Designing a nanobody against SecB

The target is the preprotein translocase subunit SecB from Bacteroidales, or possibly one domain of it. The site combines a strand, helical segments and a loop near the end of the chain.

Target sequence: MEITLEKTIADKLDLRRVTNSSKKTLRKFNLRYEIRTIEGEPQRFVIYFKMDVYNTAAFKLKIEYAAIFKTSEDINMDFLTSHFTKINAPAIAYPYLRSYVSFICLNSGLEPAILPTINFIEFSKENFSEENN

Starting nanobody: QVQLVETGGGLVQPGGSLRLSCTASGFTGNILFMTWYRQAPGKQRELVAVIFSLDGNTNYTDSVRGRFTISRDNTKNMVYLQMNSLKPEDTAVYYCNVNSANSWGQGTQVTVSS

The predicted pose of the binder on its target:
Amino acid sequence: MEITLEKTIADKLDLRRVTNSSKKTLRKFNLRYEIRTIEGEPQRFVIYFKMDVYNTAAFKLKIEYAAIFKTSEDINMDFLTSHFTKINAPAIAYPYLRSYVSFICLNSGLEPAILPTINFIEFSKENFSEENN
Amino acid sequence: QVQLVETGGGLVQPGGSLRLSCTASGFTGNILFMTWYRQAPGKQRELVAVIFSLDGNTNYTDSVRGRFTISRDNTKNMVYLQMNSLKPEDTAVYYCNVNSANSWGQGTQVTVSS
């Protein structure tokens, strides 16, 4: 079974500046993802990211980001719960999301958000950090 | 340590129904999906149903599609399997899992017999 990243889509993007009402700067990063299929397309699946990036002194960013993968074989339920979808696909797609977020921040007059690298093996086993100071 | 506890199994006649429940405790990671497996005597454990945690999308093996429904309590680490129109072929020990982890509960026995 081979997988290839075919396309990325920023499905939802909400970036808001935050008025400086907080006396304490707090940075929050929350990432979740889901594995989806497309009806009638037995050789494609989607890694759908939901990400929140929050800097209490500057901005809130919410993004829903779809990464569409093509497979060399038809997808079944065993594949959808495999390491290909749990680990490999999100690891391939996440750098694109990370770069997109940094680009959006830069072009919105904000410092580029430098998001962490993620080990998706560990991400699937343990709660990823929800808060970075 | 993840602890998985399956309940709700029992003896039922063909055409009957059962509702299985599973509690996952001790899991602190990001839950991507929860699953039900079953293992009939002398057979390998097989994946029966999956529910994905973000949007609640579901999938089923062909032999149970339309008869079984996987569901989840959004506020808890609990997953359910509603089993309708049960057949003798559904006789197995049923197991839940989180993220396809290599940690298993004791399972719950389902026996479909007249």

Numbering runs sequentially along each chain, not by an antibody scheme. The strand spans target R32 to R36, the helices supply M77, L80, T81, K86, F123 and S124, and the loop includes E126 and N127. Every structure here, and every gain, loss or lack of change, is calculated rather than measured. Substitutions are always in the nanobody, and each design is compared with the template, the best sequence so far.

The first design changes L to G at position 54 and N to S at 57, both in CDR2, and S to Y at 103 in CDR3. L54 lies against target R32, Y33, E34 and K50, N57 hydrogen-bonds to E34, and S103 has no lasting contact. The combination is predicted to strengthen binding greatly and becomes the template. G54 only grazes E34, while S57 and Y103 have no steady partners. The nanobody shifts: its N30 leaves target F123 and bonds to the Y33 backbone, its L32 reaches I35, and its D55 loses a salt bridge to R36. Removing the leucine may permit this repositioning, but no substitution is isolated.

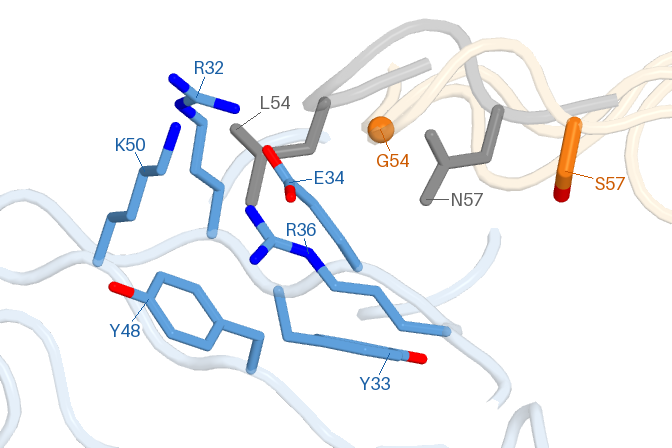
Positions 54 (L to G) and 57 (N to S) near target R32, Y33, E34 and K50, with old side chains gray, new ones orange and target residues blue. Only one of the repeated predictions is pictured each time, with dashes for its possible hydrogen bonds; the text goes by what most predictions agree on, which may be fewer bonds.

The next design substitutes F to Y at 27, T to Y at 28 and S to P at 100. F27 has no steady partner, T28 brushes target E126 and N127, and S100 hydrogen-bonds to the T81 backbone. The calculation strongly disfavors it and finds no reliable binding arrangement. Proline cannot donate serine's hydrogen bond, which is one possible cause.

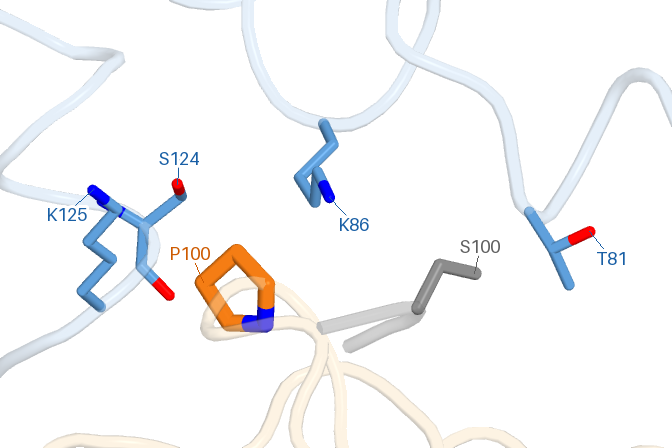
S to P at 100, overlaid on the template's pose near target T81 and K86.

In CDR1, L32 nestles against target Y33, I35 and K86. Changing L to Y at 32 alone is predicted to weaken binding severely. No dependable pose emerges, suggesting that this space does not suit a larger, polar-tipped ring.

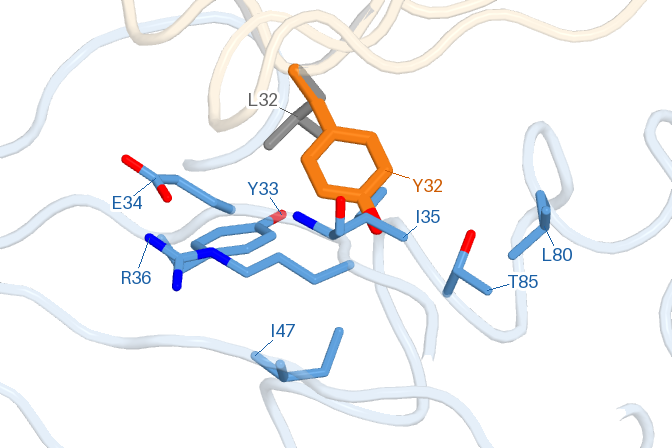
L to Y at 32, overlaid near target Y33 and I35.

Another single substitution is G to D at 54, where glycine skims target E34. It is strongly disfavored, and the placement becomes uncertain. Repulsion from E34 could contribute, as could added bulk or lost backbone flexibility.

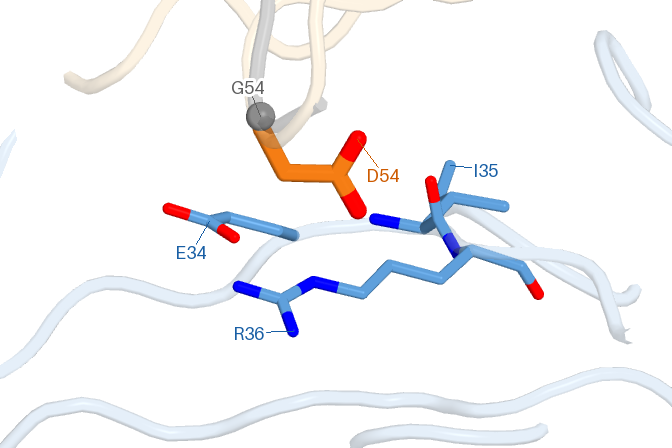
G to D at 54, overlaid near target E34 and R36.

Three substitutions follow: N to S at 30, F to M at 52 and N to D at 59. N30 bonds to the target's Y33 backbone, F52 rests on I35 and L80, and N59 on M77. A large destabilization is predicted. Yet these contacts persist, D59 adds a hydrogen bond to the M77 backbone, and nanobody D55 and S57 bond to target T37. The contacts do not explain the loss.

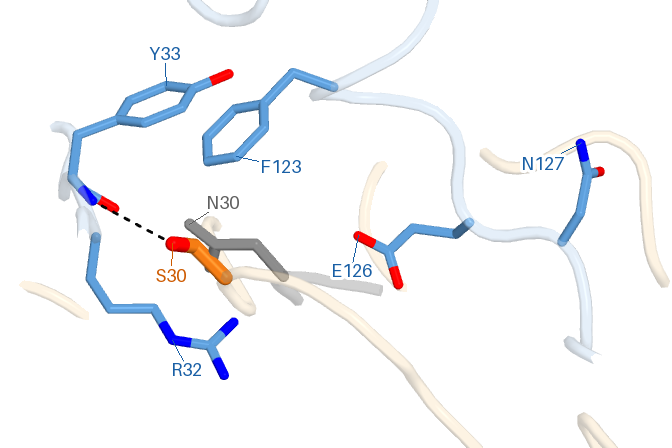
N to S at 30, near target R32, Y33 and F123.

G to R at 54 puts a positive charge where glycine grazes target E34. Predicted binding falls sharply, with no trustworthy pose. Since both charges fare badly, the position probably needs glycine's smallness or flexibility more than a partner for E34.

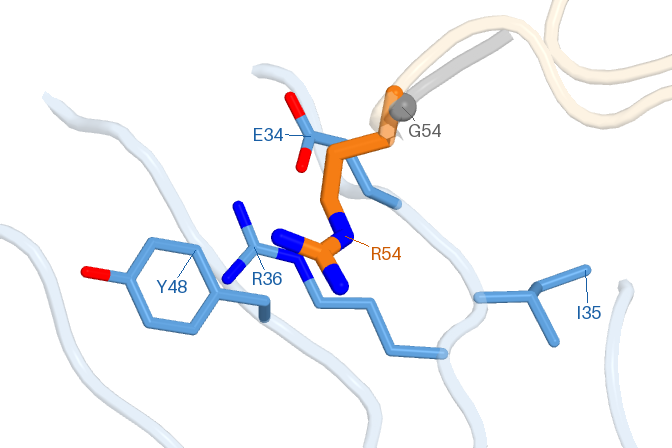
G to R at 54, overlaid near target E34 and R36.

Next door, D55 makes only glancing contact with target I35, R36 and T37. The substitution D to E at 55 is predicted to stabilize the complex and is carried forward. E55 lies against R36 and forms a salt bridge with it, probably because the extra methylene provides the necessary reach.

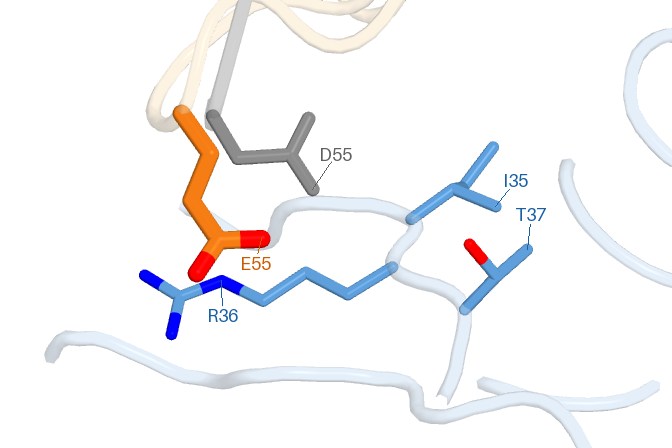
D to E at 55, near target I35, R36 and T37.

The following design changes L to V at 32, F to S at 33 and G to N at 54. L32 contacts target Y33, I35 and K86, F33 covers I35 and T81, and G54 skims E34. The calculation heavily disfavors the set and cannot settle on a pose. Shrinking two hydrophobic side chains may leave I35 poorly covered, although losing the glycine could suffice.

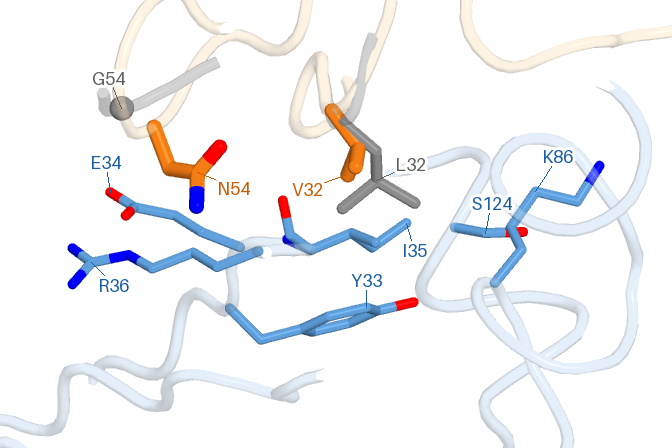
L to V at 32 and G to N at 54, overlaid near target Y33, E34 and I35.

E to D at 55, G to D at 56 and S to F at 100 come next. E55 pairs with target R36, G56 has no steady contact, and S100 bonds to the T81 backbone. Binding is predicted to be much weaker, and no convincing complex forms. The design reverses the favored lengthening at 55 and removes the hydroxyl at 100, and either may matter.

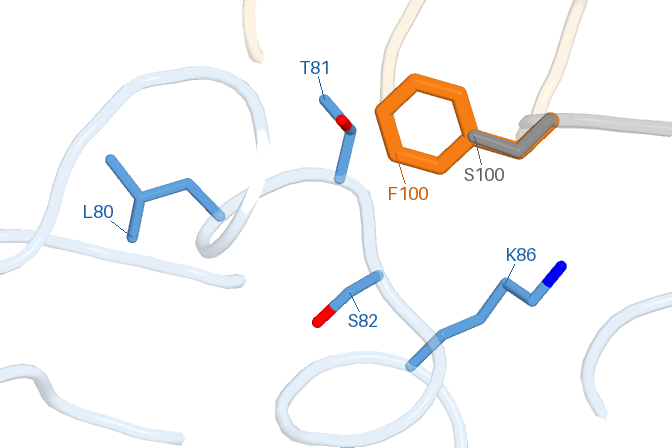
S to F at 100, overlaid near target T81 and K86.

Another combination is N to M at 30, F to L at 33 and N to Q at 99. N30 touches target R32 and bonds to the Y33 backbone, F33 covers I35 and T81, and the backbone of N99 bonds to K86. It is strongly disfavored. Without a reliable pose, the loss cannot be traced to one substitution.

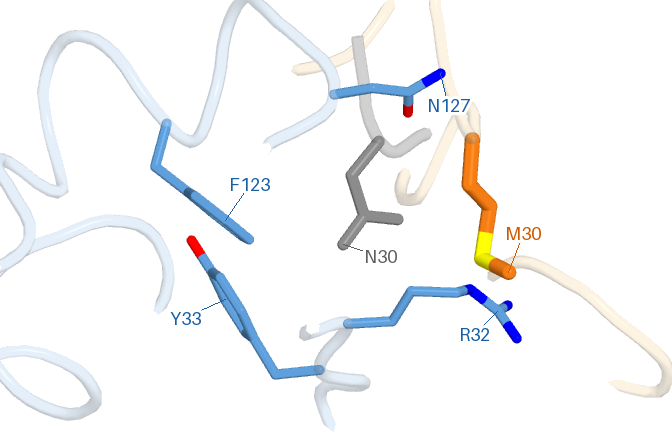
N to M at 30, overlaid near target R32, Y33 and F123.

The next design changes T to H at 28, V to M at 50 and F to Y at 52. T28 brushes target E126 and N127, V50 sits on M77 and T81, and F52 on I35 and L80. The complex is predicted to be far less stable, with its geometry unresolved. Larger side chains at 50 and 52 may crowd this mostly nonpolar patch.

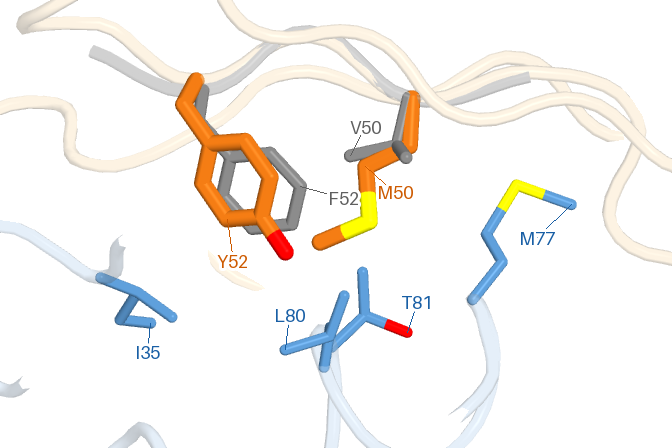
F to Y at 52 and V to M at 50, overlaid near target I35, M77, L80 and T81.

G to R at 29 and G to Y at 54 are then joined with N to Q at 99. The glycines lightly touch the target, G29 at E126 and N127 and G54 at E34, while N99 bonds to K86. The calculation disfavors this by a wide margin. R29 reaches F123 and N127, Y54 meets E34 and R36, and Q99 keeps its K86 bond and adds one to the S124 backbone. However, the nanobody shifts, losing the N30 bond to target Y33, L32 packing against K86 and E55 packing against R36. The added bulk seems to displace more useful contacts.

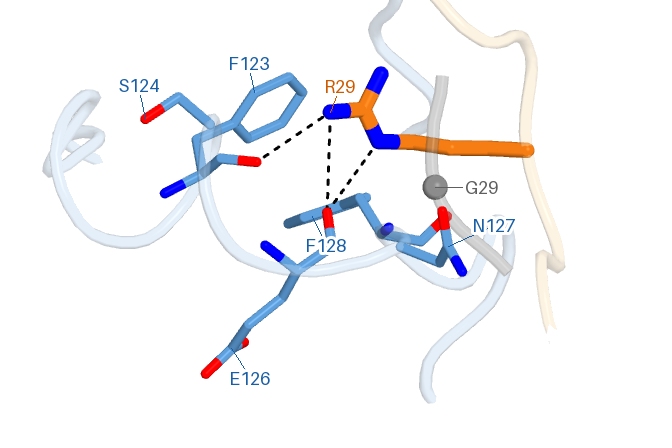
G to R at 29 near target F123 and N127, with the template overlaid on the new pose.

F to L at 33, F to D at 52 and S to N at 100 alter both rings on target I35 and the serine bonded to T81. A steep drop in binding is predicted, with no credible pose. Placing a charge against I35 and L80 is a plausible contributor.

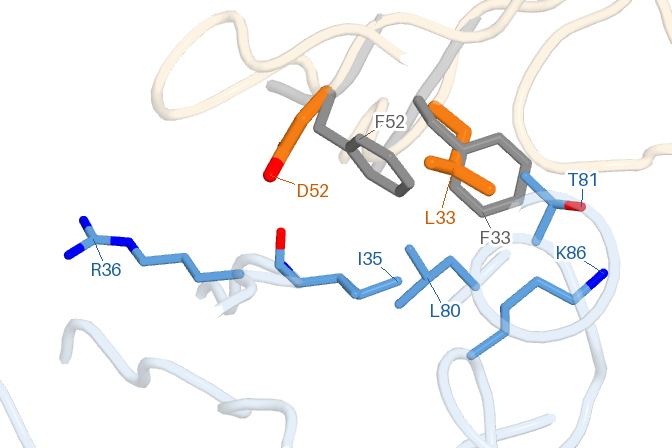
F to D at 52 and F to L at 33, overlaid near target I35, L80 and T81.

S to P at 100 is now made alone, at the residue bonded to the target's T81 backbone. It is strongly disfavored and leaves the placement uncertain. Proline is thus sufficient for a large predicted loss, perhaps by removing that bond or constraining CDR3.

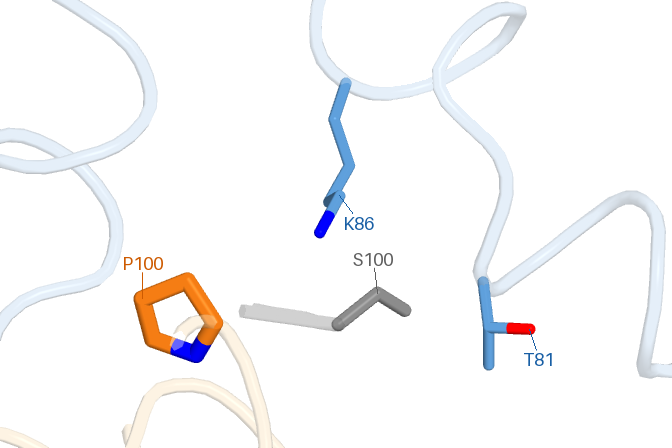
S to P at 100, near target T81 and K86.

A further design changes F to V at 27, N to M at 30 and E to I at 55. F27 lacks a steady partner, N30 contacts target R32 and the Y33 backbone, and E55 pairs with R36. This set is predicted to strengthen binding and becomes the template. V27 grazes E126, M30 lies against R32, Y33 and F123, and I55 keeps the packing on R36. Nonpolar contact may outweigh the lost hydrogen bond and salt bridge, though the credit cannot be divided. The earlier loss involving M30 may therefore reflect its companion substitutions.

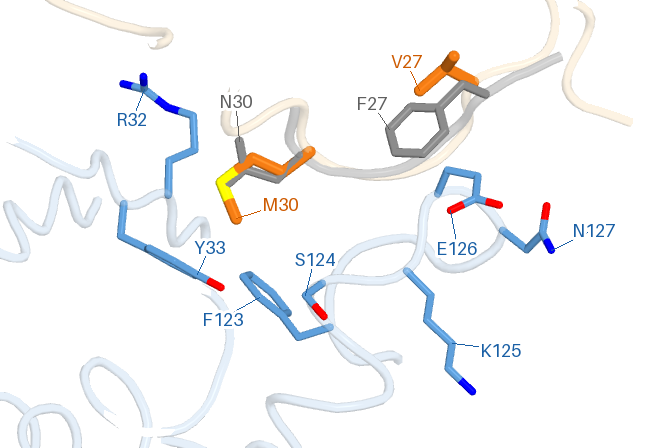
N to M at 30 and F to V at 27, near target R32, Y33, F123 and E126.

T to G at 28, G to P at 54 and N to D at 99 follow. T28 now bonds to the target's N127 backbone, G54 skims E34, and N99 bonds to K86. The calculation strongly disfavors them and yields no dependable pose. Altered flexibility in CDR1 and CDR2 is one possible explanation.

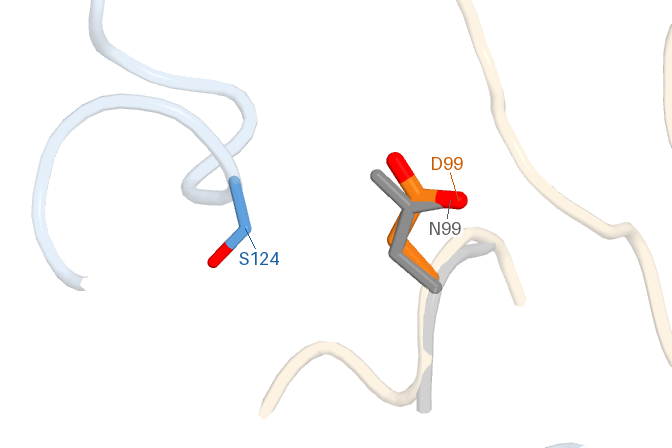
N to D at 99, overlaid near target S124.

Another design makes V to G at 50, I to L at 55 and A to G at 101. V50 sits on target M77 and T81, I55 on R36, and A101 brushes E126. Marked destabilization is predicted. G50 and L55 retain only faint contact with M77 and R36, respectively, and G101 has no steady partner, so thinner packing is the likely cause.

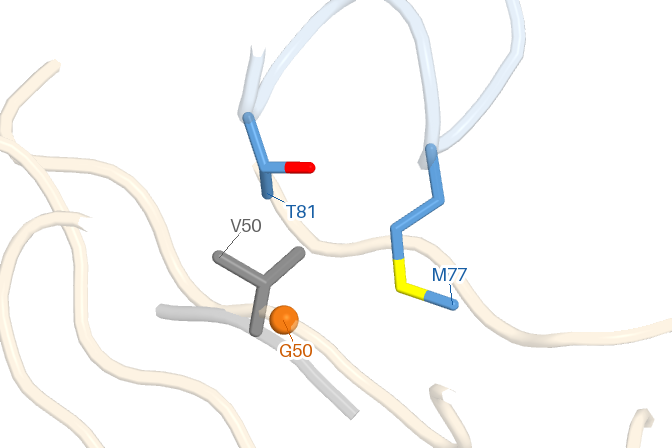
V to G at 50, near target M77 and T81.

V to I at 50, G to M at 54 and N to I at 99 change the residues facing target M77 and T81, E34, and K86, respectively. Binding is predicted to weaken greatly, with no reliable pose. Replacing G54 is again a suspect, but the other two cannot be cleared.

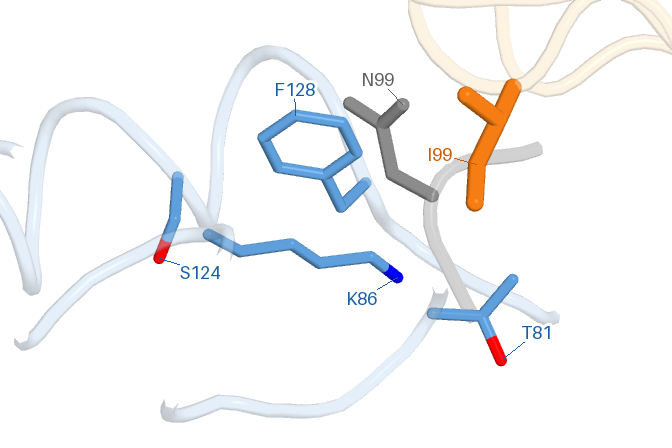
N to I at 99, overlaid near target K86 and S124.

The best design overall carries V27, M30, G54, I55, S57 and Y103. It is strongly favored over the start, and its interface is confidently modelled, with Y103 now resting against target E126.

Final nanobody: QVQLVETGGGLVQPGGSLRLSCTASGVTGMILFMTWYRQAPGKQRELVAVIFSGIGSTNYTDSVRGRFTISRDNTKNMVYLQMNSLKPEDTAVYYCNVNSANYWGQGTQVTVSS

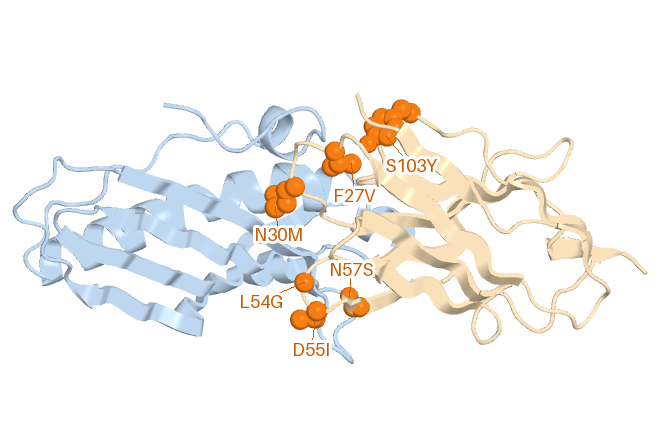
The final complex, with the target pale blue, the nanobody pale orange and substituted side chains as orange spheres.

For this target, the predictions favor a closely fitted, largely hydrophobic surface. Nanobody M30, L32, F33 and F52 cover the strand from R32 to I35 and the neighboring L80, K86 and F123, while L47, V50 and N59 surround target M77. Hydrogen bonds run from nanobody T28, N99 and S100 to target N127, K86 and T81. Position 55 appears to need a side chain that reaches R36, with charge optional, and position 54 does best as glycine.

The clearest things to avoid are tyrosine at 32, either charge at 54 and proline at 100. Designs replacing F33, V50, F52 or N99 are also disfavored, though always alongside other substitutions. Additional contacts alone do not ensure better predicted binding.